Q: How does a binder grip a site made largely of a glycine-containing loop, where much of what is on offer is polar backbone, with charged side chains nearby? The target is an acylphosphatase from Dothideomycetes, and the binder is an 81-residue helical minibinder.

Target sequence: MKRIFSTTAKMSTKRISYTVKGEVQGVNFRSFTQKQARSIGVTGFVTNASDGSVQGEAQGSDDAIKQFVQHLNKGPPAASVSSVKHDDISTKSGESSFNVP

Starting binder sequence: SDEDDARRARLIRRLMRLLGRLRRRLERIGGPAELLRLIRKYEELFESGRLPPAPPGQSPEQRAYDVVDALHDAVDAAAAQ

Modelled complex:
Amino acid sequence: MKRIFSTTAKMSTKRISYTVKGEVQGVNFRSFTQKQARSIGVTGFVTNASDGSVQGEAQGSDDAIKQFVQHLNKGPPAASVSSVKHDDISTKSGESSFNVP
Amino acid sequence: SDEDDARRARLIRRLMRLLGRLRRRLERIGGPAELLRLIRKYEELFESGRLPPAPPGQSPEQRAYDVVDALHDAVDAAAAQ
């Protein structure tokens, strides 16, 4: 309930780009990230990068993005996250899903 | 080169560790025999020092990680049933 009535999201919407480093590929990080994003109302995407990191973009309320970054820092049980870097970027309009492209 | 060989060996050890975890988890839940056979097939491939063939634009190392991710998804699906 609290999450539902606090979504005046247009005034607090932000978008980030992010990079997760560590032992993060081969541990189902992308599926974990998608599941967490969907549960907290974050849109965007997640990919495996050729340098071994997990990367993507995420958009949502300020609170949702804070939660999303917390999920990235934790990772799924098999992952070993060493760092999460993220930067604010321009928001996108019309994005309604969190994808694994 | 010796550095390339060492890098391949480290990758293989990591992939085998990940597959071993998945295999043991699948065994604990009594999962499908077909999936267990598939995991063991990749264990054999990696033990021989080989990686699965990759499509154009992807390295064999990255393909190996994608395969292990797909196996992880399959085991998760089996656990949910």
């Amino acid at each position: 309930m609290k999450r539902i009535f606090s979504t005046t999201a247009k005034m607090s919407t932000k978008r980030i780009s992010y990079t997760v480093k560590g032992e993060v590929q081969g541990v189902n990080f992308r599926s974990f990230t998608q599941k967490q994003a969907r549960s907290i109302g974050v849109t965007g995407f997640v990919t495996n990068a050729s340098d071994g990191s997990v990367q993507g973009e995420a958009q949502g309320s300020d609170d949702a993005i804070k939660q999303f970054v917390q999920h990235l820092n934790k990772g799924p049980p098999a992952a070993s996250v060493s760092s999460v870097k993220h930067d604010d970027i321009s928001t996108k309009s019309g994005e309604s899903s969190f994808n694994v492209p | 080169s010796d550095e390339d060989d060492a890098r391949r060996a480290r990758l293989i050890r990591r992939l085998m560790r990940l597959l071993g975890r998945l295999r043991r988890r699948l065994e604990r839940i009594g999962g499908p025999a077909e999936l267990l056979r598939l995991i063991r097939k990749y264990e054999e491939l990696f033990e021989s020092g080989r990686l699965p063939p990759a499509p154009p634009g992807q390295s064999p190392e990255q393909r190996a990680y994608d395969v292990v991710d797909a196996l992880h998804d399959a085991v998760d699906a089996a656990a949910a049933q």

A: In general, polar groups that give up water need new hydrogen-bonding partners in the right places. All structures and effects on binding here are computed, not measured, and may be mistaken. Each mutant is compared with the template, meaning the best design so far, and every replacement is in the binder.

Q: What happens on changing aspartate 73 to glutamate?

A: The calculation strongly favors it, and this mutant becomes the template. The starting design has no reliable placement on the target, whereas the mutant docks with Glu73, on helix 3, grazing target Asn28 and Ser31. The extra methylene may give the carboxylate a more suitable reach, but such light contacts hardly explain so large a gain.

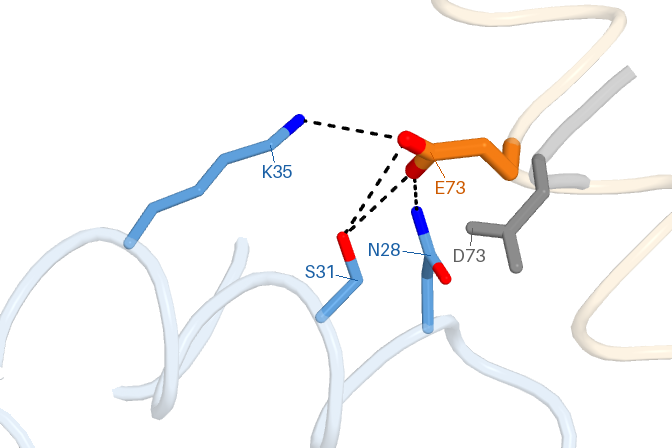
Aspartate 73 to glutamate, with the old side chain gray, the new one orange, and target Asn28, Ser31 and Lys35 blue. Only one of the repeated predictions is pictured each time, with dashes for its possible hydrogen bonds; the discussion ignores those that don't recur across predictions.

Q: And glutamate 44 to arginine?

A: That is predicted to be neutral, so the template stays. Neither side chain at this helix 2 position keeps contact with the target, which probably explains why reversing the charge matters so little.

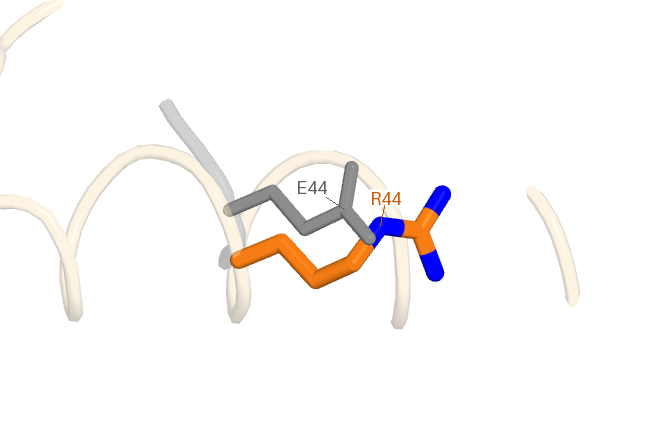
Glutamate 44 to arginine, with no target residue near enough to show.

Q: What about leucine 18 to methionine?

A: The modelled interface deteriorates. Both residues rest against target Gly26 from helix 1, but binder Arg14 loses its hydrogen bond to the target's Gln25 backbone, and binder Arg17 loses its salt bridge with target Glu23. The longer, unbranched side chain may shift how this helix sits.

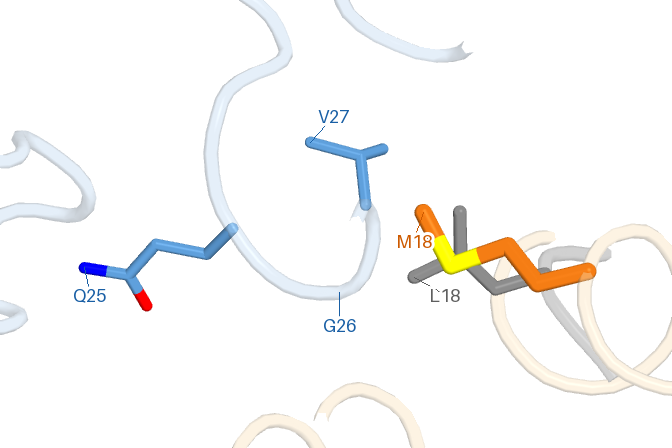
Leucine 18 to methionine, beside target Gln25, Gly26 and Val27.

Q: How does arginine 14 to glutamine fare?

A: It is disfavored by the calculation. Arg14 lies against target Glu23 and hydrogen-bonds to the backbone of target Gln25, while Gln14 only brushes Glu23. Glutamine is shorter and uncharged, so it plausibly gives up both reach and attraction to the acidic neighbor.

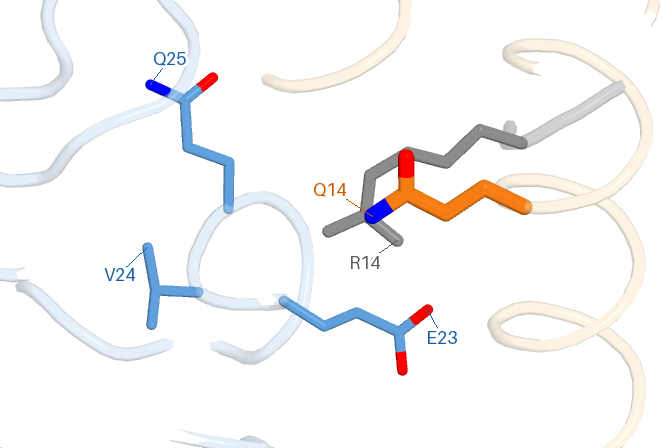
Arginine 14 to glutamine, near target Glu23, Val24 and Gln25.

Q: Suppose arginine 14 to valine is combined with glutamate 73 to valine?

A: The pair is predicted to be strongly deleterious. The binder no longer docks convincingly, so the contacts of Arg14 with target Glu23 and Gln25, and of Glu73 with target Asn28 and Ser31, have no reliable counterparts. Valine's short side chain cannot hydrogen-bond and suits helices poorly, but either replacement could be responsible.

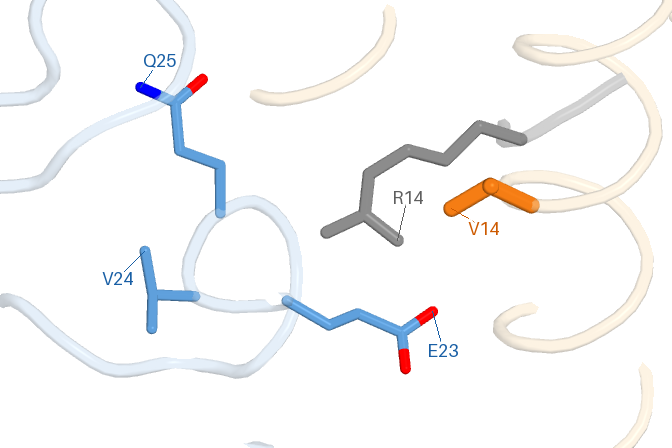
Arginine 14 to valine, with target Glu23, Val24 and Gln25.

Q: What does aspartate 66 to asparagine do?

A: The calculation disfavors it. On helix 3, Asp66 forms a salt bridge with target Arg30, and Asn66 retains only a hydrogen bond. Since the two side chains are nearly the same size, the negative charge appears to be what counts.

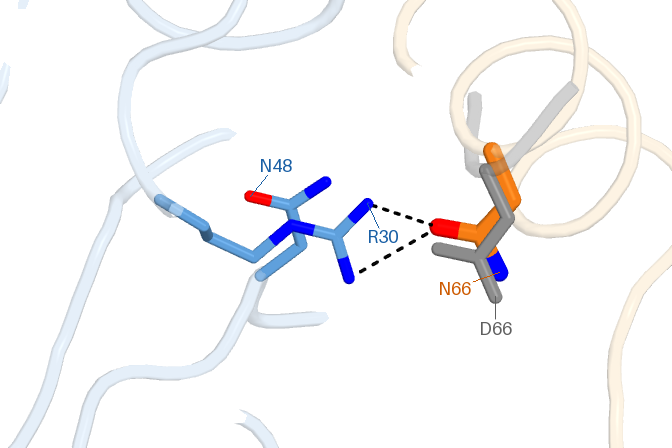
Aspartate 66 to asparagine, near target Arg30 and Asn48.

Q: And aspartate 69 to glutamate, together with aspartate 76 to leucine?

A: The modelled interface deteriorates sharply, leaving no dependable binding arrangement. In the template, Asp69 hydrogen-bonds to the target backbone at Gly26, Val27 and Asn28 and pairs with target Arg30, while Asp76 hydrogen-bonds to target Asn28. Lengthening one acid and removing the other may upset this network, though their effects cannot be separated here.

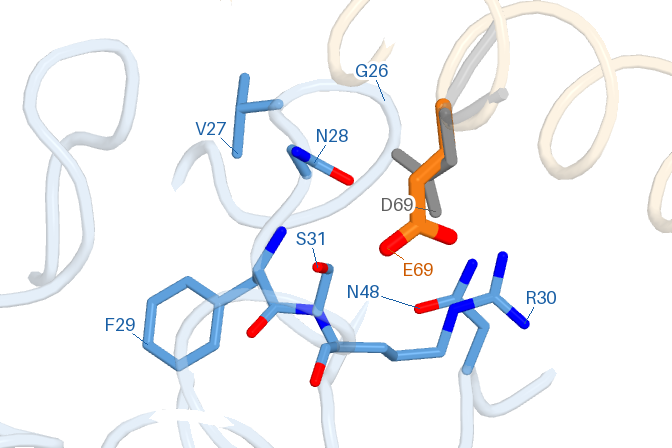
Aspartate 69 to glutamate, overlaid on the template's pose, with target Gly26 through Ser31 and Asn48.

Q: What of arginine 14 to lysine with glutamate 73 to tryptophan?

A: This mutant is predicted to be deleterious. Lys14 keeps the positive charge but not arginine's contacts with target Glu23 and Gln25. Trp73 presses against target Asn28, which glutamate only skims. More contact at one position evidently does not guarantee a better design overall.

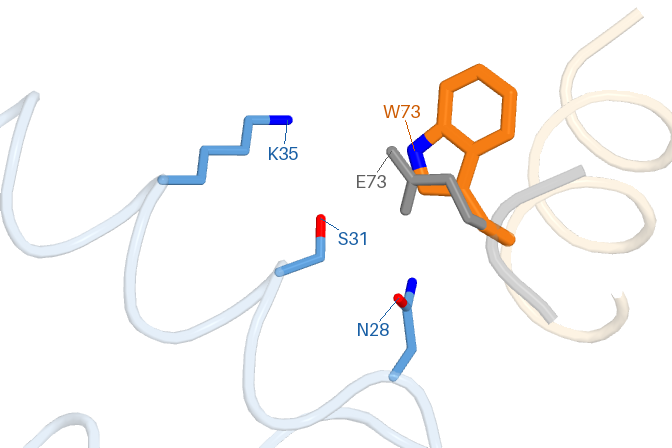
Glutamate 73 to tryptophan, beside target Asn28, Ser31 and Lys35.

Q: How about methionine 16 to leucine plus leucine 71 to phenylalanine?

A: Together they are predicted to be beneficial, and both enter the template. Neither position, on helices 1 and 3 respectively, has lasting contact with the target before or after. Elsewhere, binder Glu73 settles against target Asn28, and binder Asp69 loses its packing against target Gly26. Altered packing within the binder could be the cause, but the contacts do not establish that.

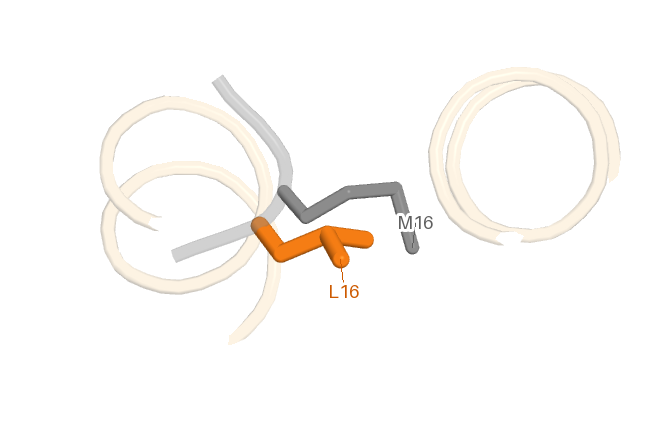
Methionine 16 to leucine, with no target residue close enough to draw.

Q: What follows from proline 56 to leucine and glutamate 73 to alanine?

A: They are strongly disfavored by the calculation. Glu73 in this template hydrogen-bonds to target Asn28 and Ser31, whereas Ala73 scarcely reaches Asn28. Binder Tyr65 also loses its packing against target Gly26, although binder Asp69 regains its own. The missing hydrogen bonds are a plausible cause, but losing a loop proline could alter the binder even without any target contact there.

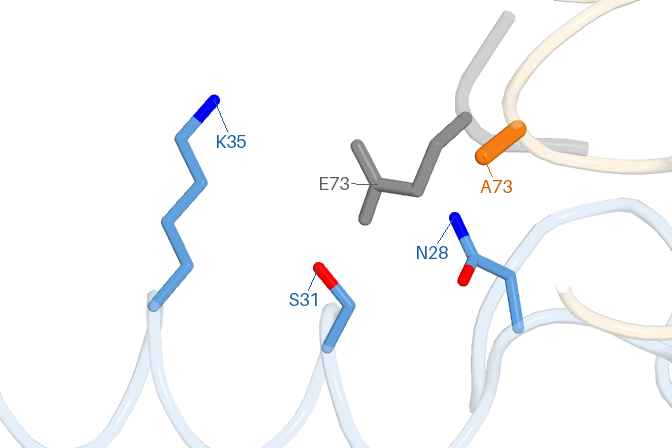
Glutamate 73 to alanine, with target Asn28, Ser31 and Lys35.

Q: And arginine 37 to alanine with valine 68 to serine?

A: The modelled interface improves, and both replacements are carried forward. Ser68 sits against target Gly26, as valine does, and adds a hydrogen bond to its backbone. Binder Leu18 gains packing against target Val27, and binder Asp69 against target Gly26 and Asn28, while binder His72 and Glu73 lose theirs against Asn28. A small hydroxyl seems well suited to exposed backbone, though position 37, without steady target contact on helix 2, may contribute indirectly.

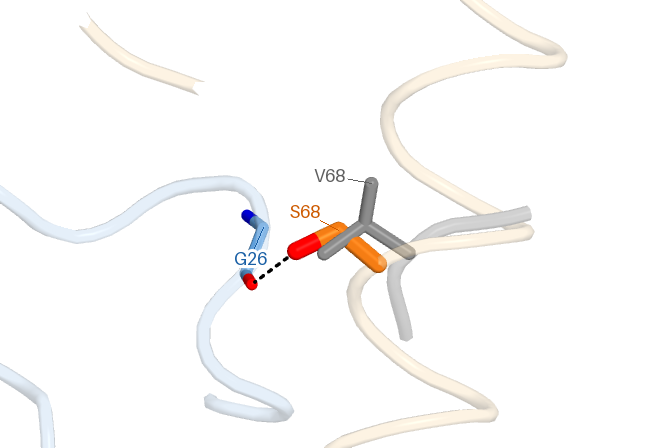
Valine 68 to serine, next to target Gly26.

Q: What happens with arginine 14 to methionine and aspartate 69 to glycine?

A: The calculation heavily disfavors this mutant, which has no trustworthy docked position. Arg14 only grazes target Glu23 in this template, whereas Asp69 engages both the target's loop backbone and its Arg30. Losing that carboxylate is the likelier cause, and glycine may also loosen the helix, but neither replacement is isolated.

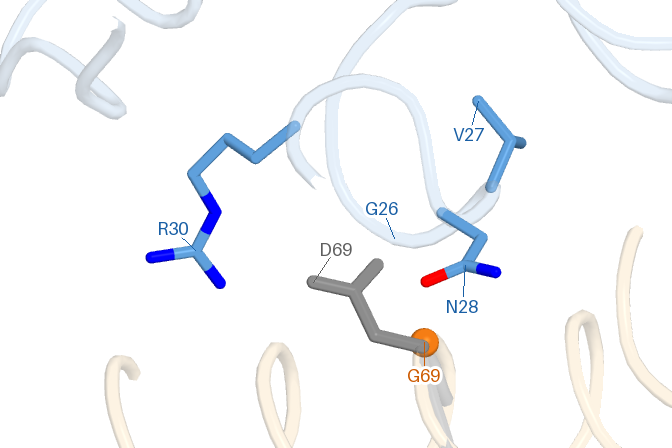
Aspartate 69 to glycine, overlaid on the template's pose, with target Gly26, Val27, Asn28 and Arg30.

Q: What about glutamate 73 to threonine?

A: It is predicted to be deleterious. Thr73 makes a hydrogen bond to target Asn28, where Glu73 only lightly touches Asn28 and Ser31, so the contacts do not explain the result. Threonine's weaker preference for helices may play a part.

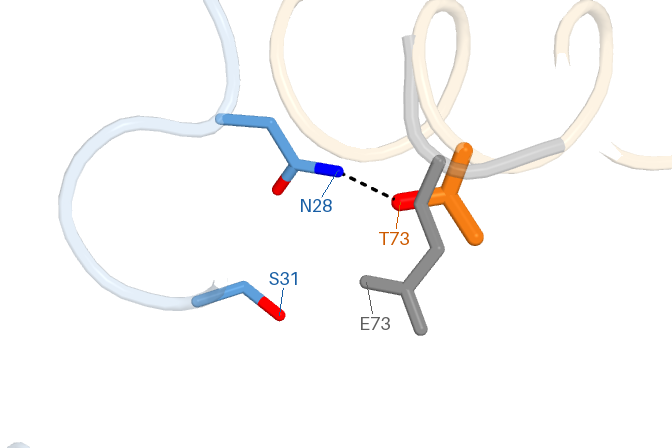
Glutamate 73 to threonine, near target Asn28 and Ser31.

Q: And aspartate 69 to threonine?

A: The modelled interface deteriorates severely, and the binder cannot be placed with confidence. A neutral hydroxyl presumably cannot stand in for a carboxylate that bonds to the target backbone from Gly26 to Asn28 while also pairing with target Arg30.

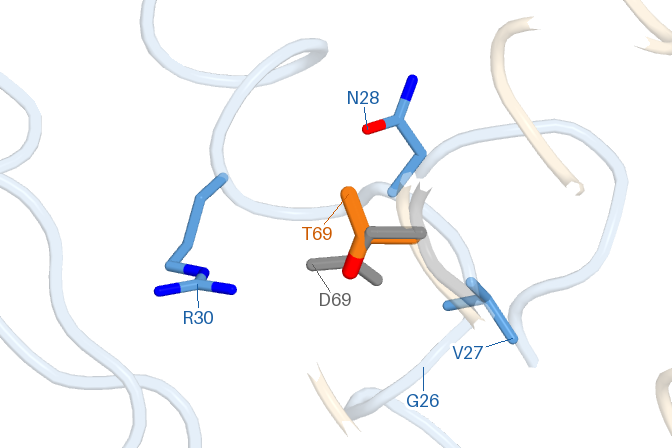
Aspartate 69 to threonine, overlaid on the template's pose, with target Gly26, Val27, Asn28 and Arg30.

Q: How does aspartate 69 to glutamate fare alone?

A: It is strongly disfavored by the calculation. Glu69 keeps the backbone hydrogen bonds and the packing against the target loop, and binder Glu73 gains packing against target Asn28, but the salt bridge with target Arg30 disappears. Charge alone therefore seems insufficient: aspartate apparently has the length to serve loop and arginine at once.

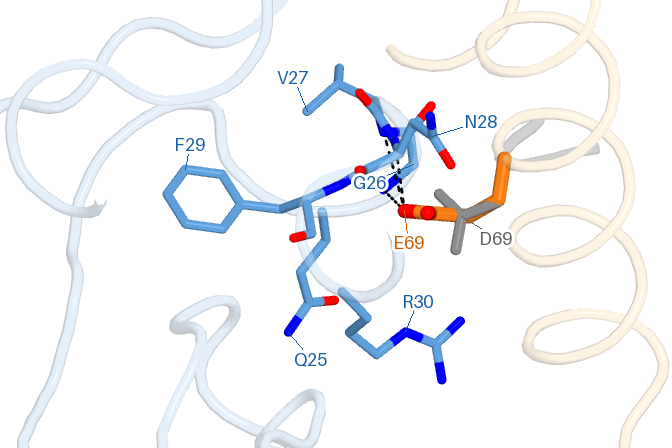
Aspartate 69 to glutamate, beside target Gln25 through Arg30.

Q: What comes of leucine 18 to arginine with tyrosine 65 to aspartate?

A: The combination is predicted to be highly deleterious, with no convincing complex. In the template, Leu18 covers target Gly26 and Val27, and Tyr65 lies against target Gln25 and Gly26. Both become charged, and burying a charge without a partner is costly, so either could be at fault.

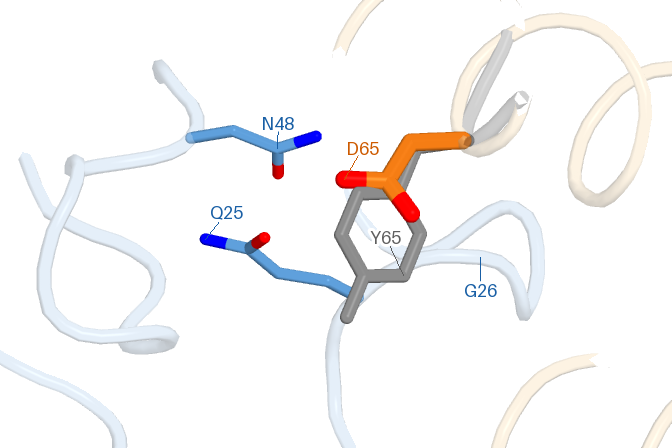
Tyrosine 65 to aspartate, overlaid on the template's pose, with target Gln25, Gly26 and Asn48.

Q: And leucine 11 to valine with tyrosine 65 to phenylalanine?

A: The predicted effect is neutral, and the template is kept. Position 11 has no lasting target contact either way, and Phe65 lies against target Gln25 and Gly26 just as tyrosine does. This suggests that the ring matters more than its hydroxyl.

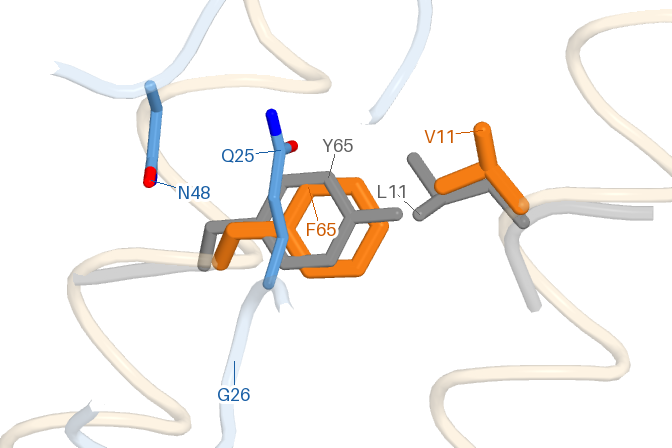
Tyrosine 65 to phenylalanine and leucine 11 to valine, with target Gln25, Gly26 and Asn48.

Q: What about tyrosine 65 to aspartate with histidine 72 to asparagine?

A: The calculation strongly disfavors them, and the docking becomes unreliable. Besides the ring at position 65, the mutant gives up His72, which hydrogen-bonds to the target's Gly26 backbone and leans on its Val27. Smaller polar residues may cover the loop poorly, though each one's share is unknown.

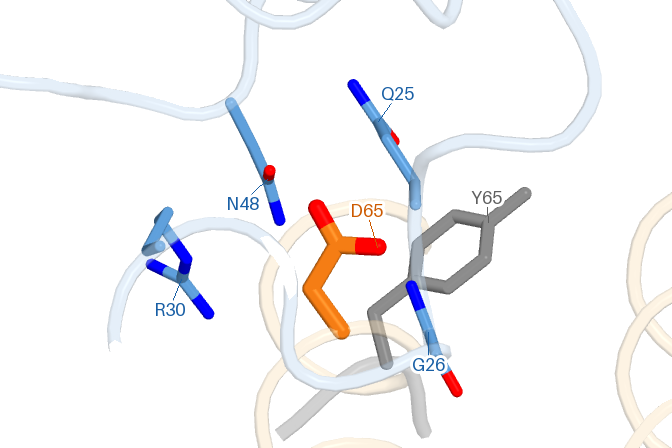
Tyrosine 65 to aspartate, overlaid on the template's pose, with target Gln25, Gly26, Arg30 and Asn48.

Q: Which design is best overall?

A: It is the template carrying aspartate 73 to glutamate, methionine 16 to leucine, leucine 71 to phenylalanine, arginine 37 to alanine and valine 68 to serine. The calculation greatly favors it over the start, and its interface is modelled with confidence.

Final binder sequence: SDEDDARRARLIRRLLRLLGRLRRRLERIGGPAELLALIRKYEELFESGRLPPAPPGQSPEQRAYDVSDAFHEAVDAAAAQ

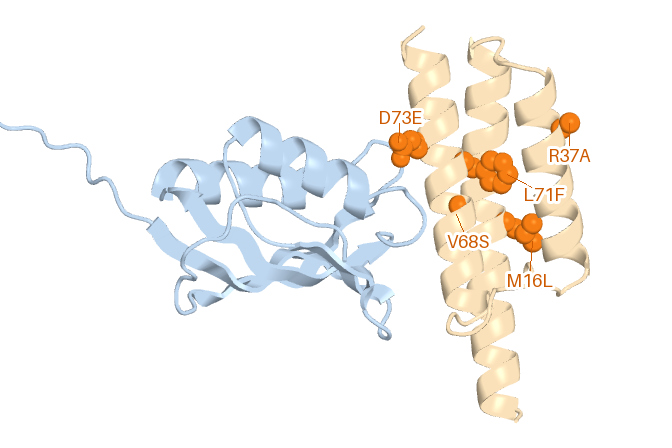
The whole final complex, with the target pale blue, the binder pale orange, and side chains that differ from the start as orange spheres.

Q: So what does this target want from a binder?

A: The predictions favor an aspartate at binder position 69, meeting both the target backbone from Gly26 to Asn28 and target Arg30, with binder Asp66 offering that arginine another negative charge. Binder Ser68 and His72 supply hydrogen bonds to the target's Gly26 backbone. Around them, binder Leu18 and an aromatic ring at position 65 cover the loop, while binder Arg17 pairs with target Glu23. Glutamate is preferred at binder position 73 and arginine at 14, although their final contacts are slight.

The predictions argue against lengthening or neutralizing the binder's Asp69, removing the charge of its Asp66, or swapping its Leu18 for methionine. Charged residues at binder positions 18 and 65 also look best avoided, though that rests on paired replacements.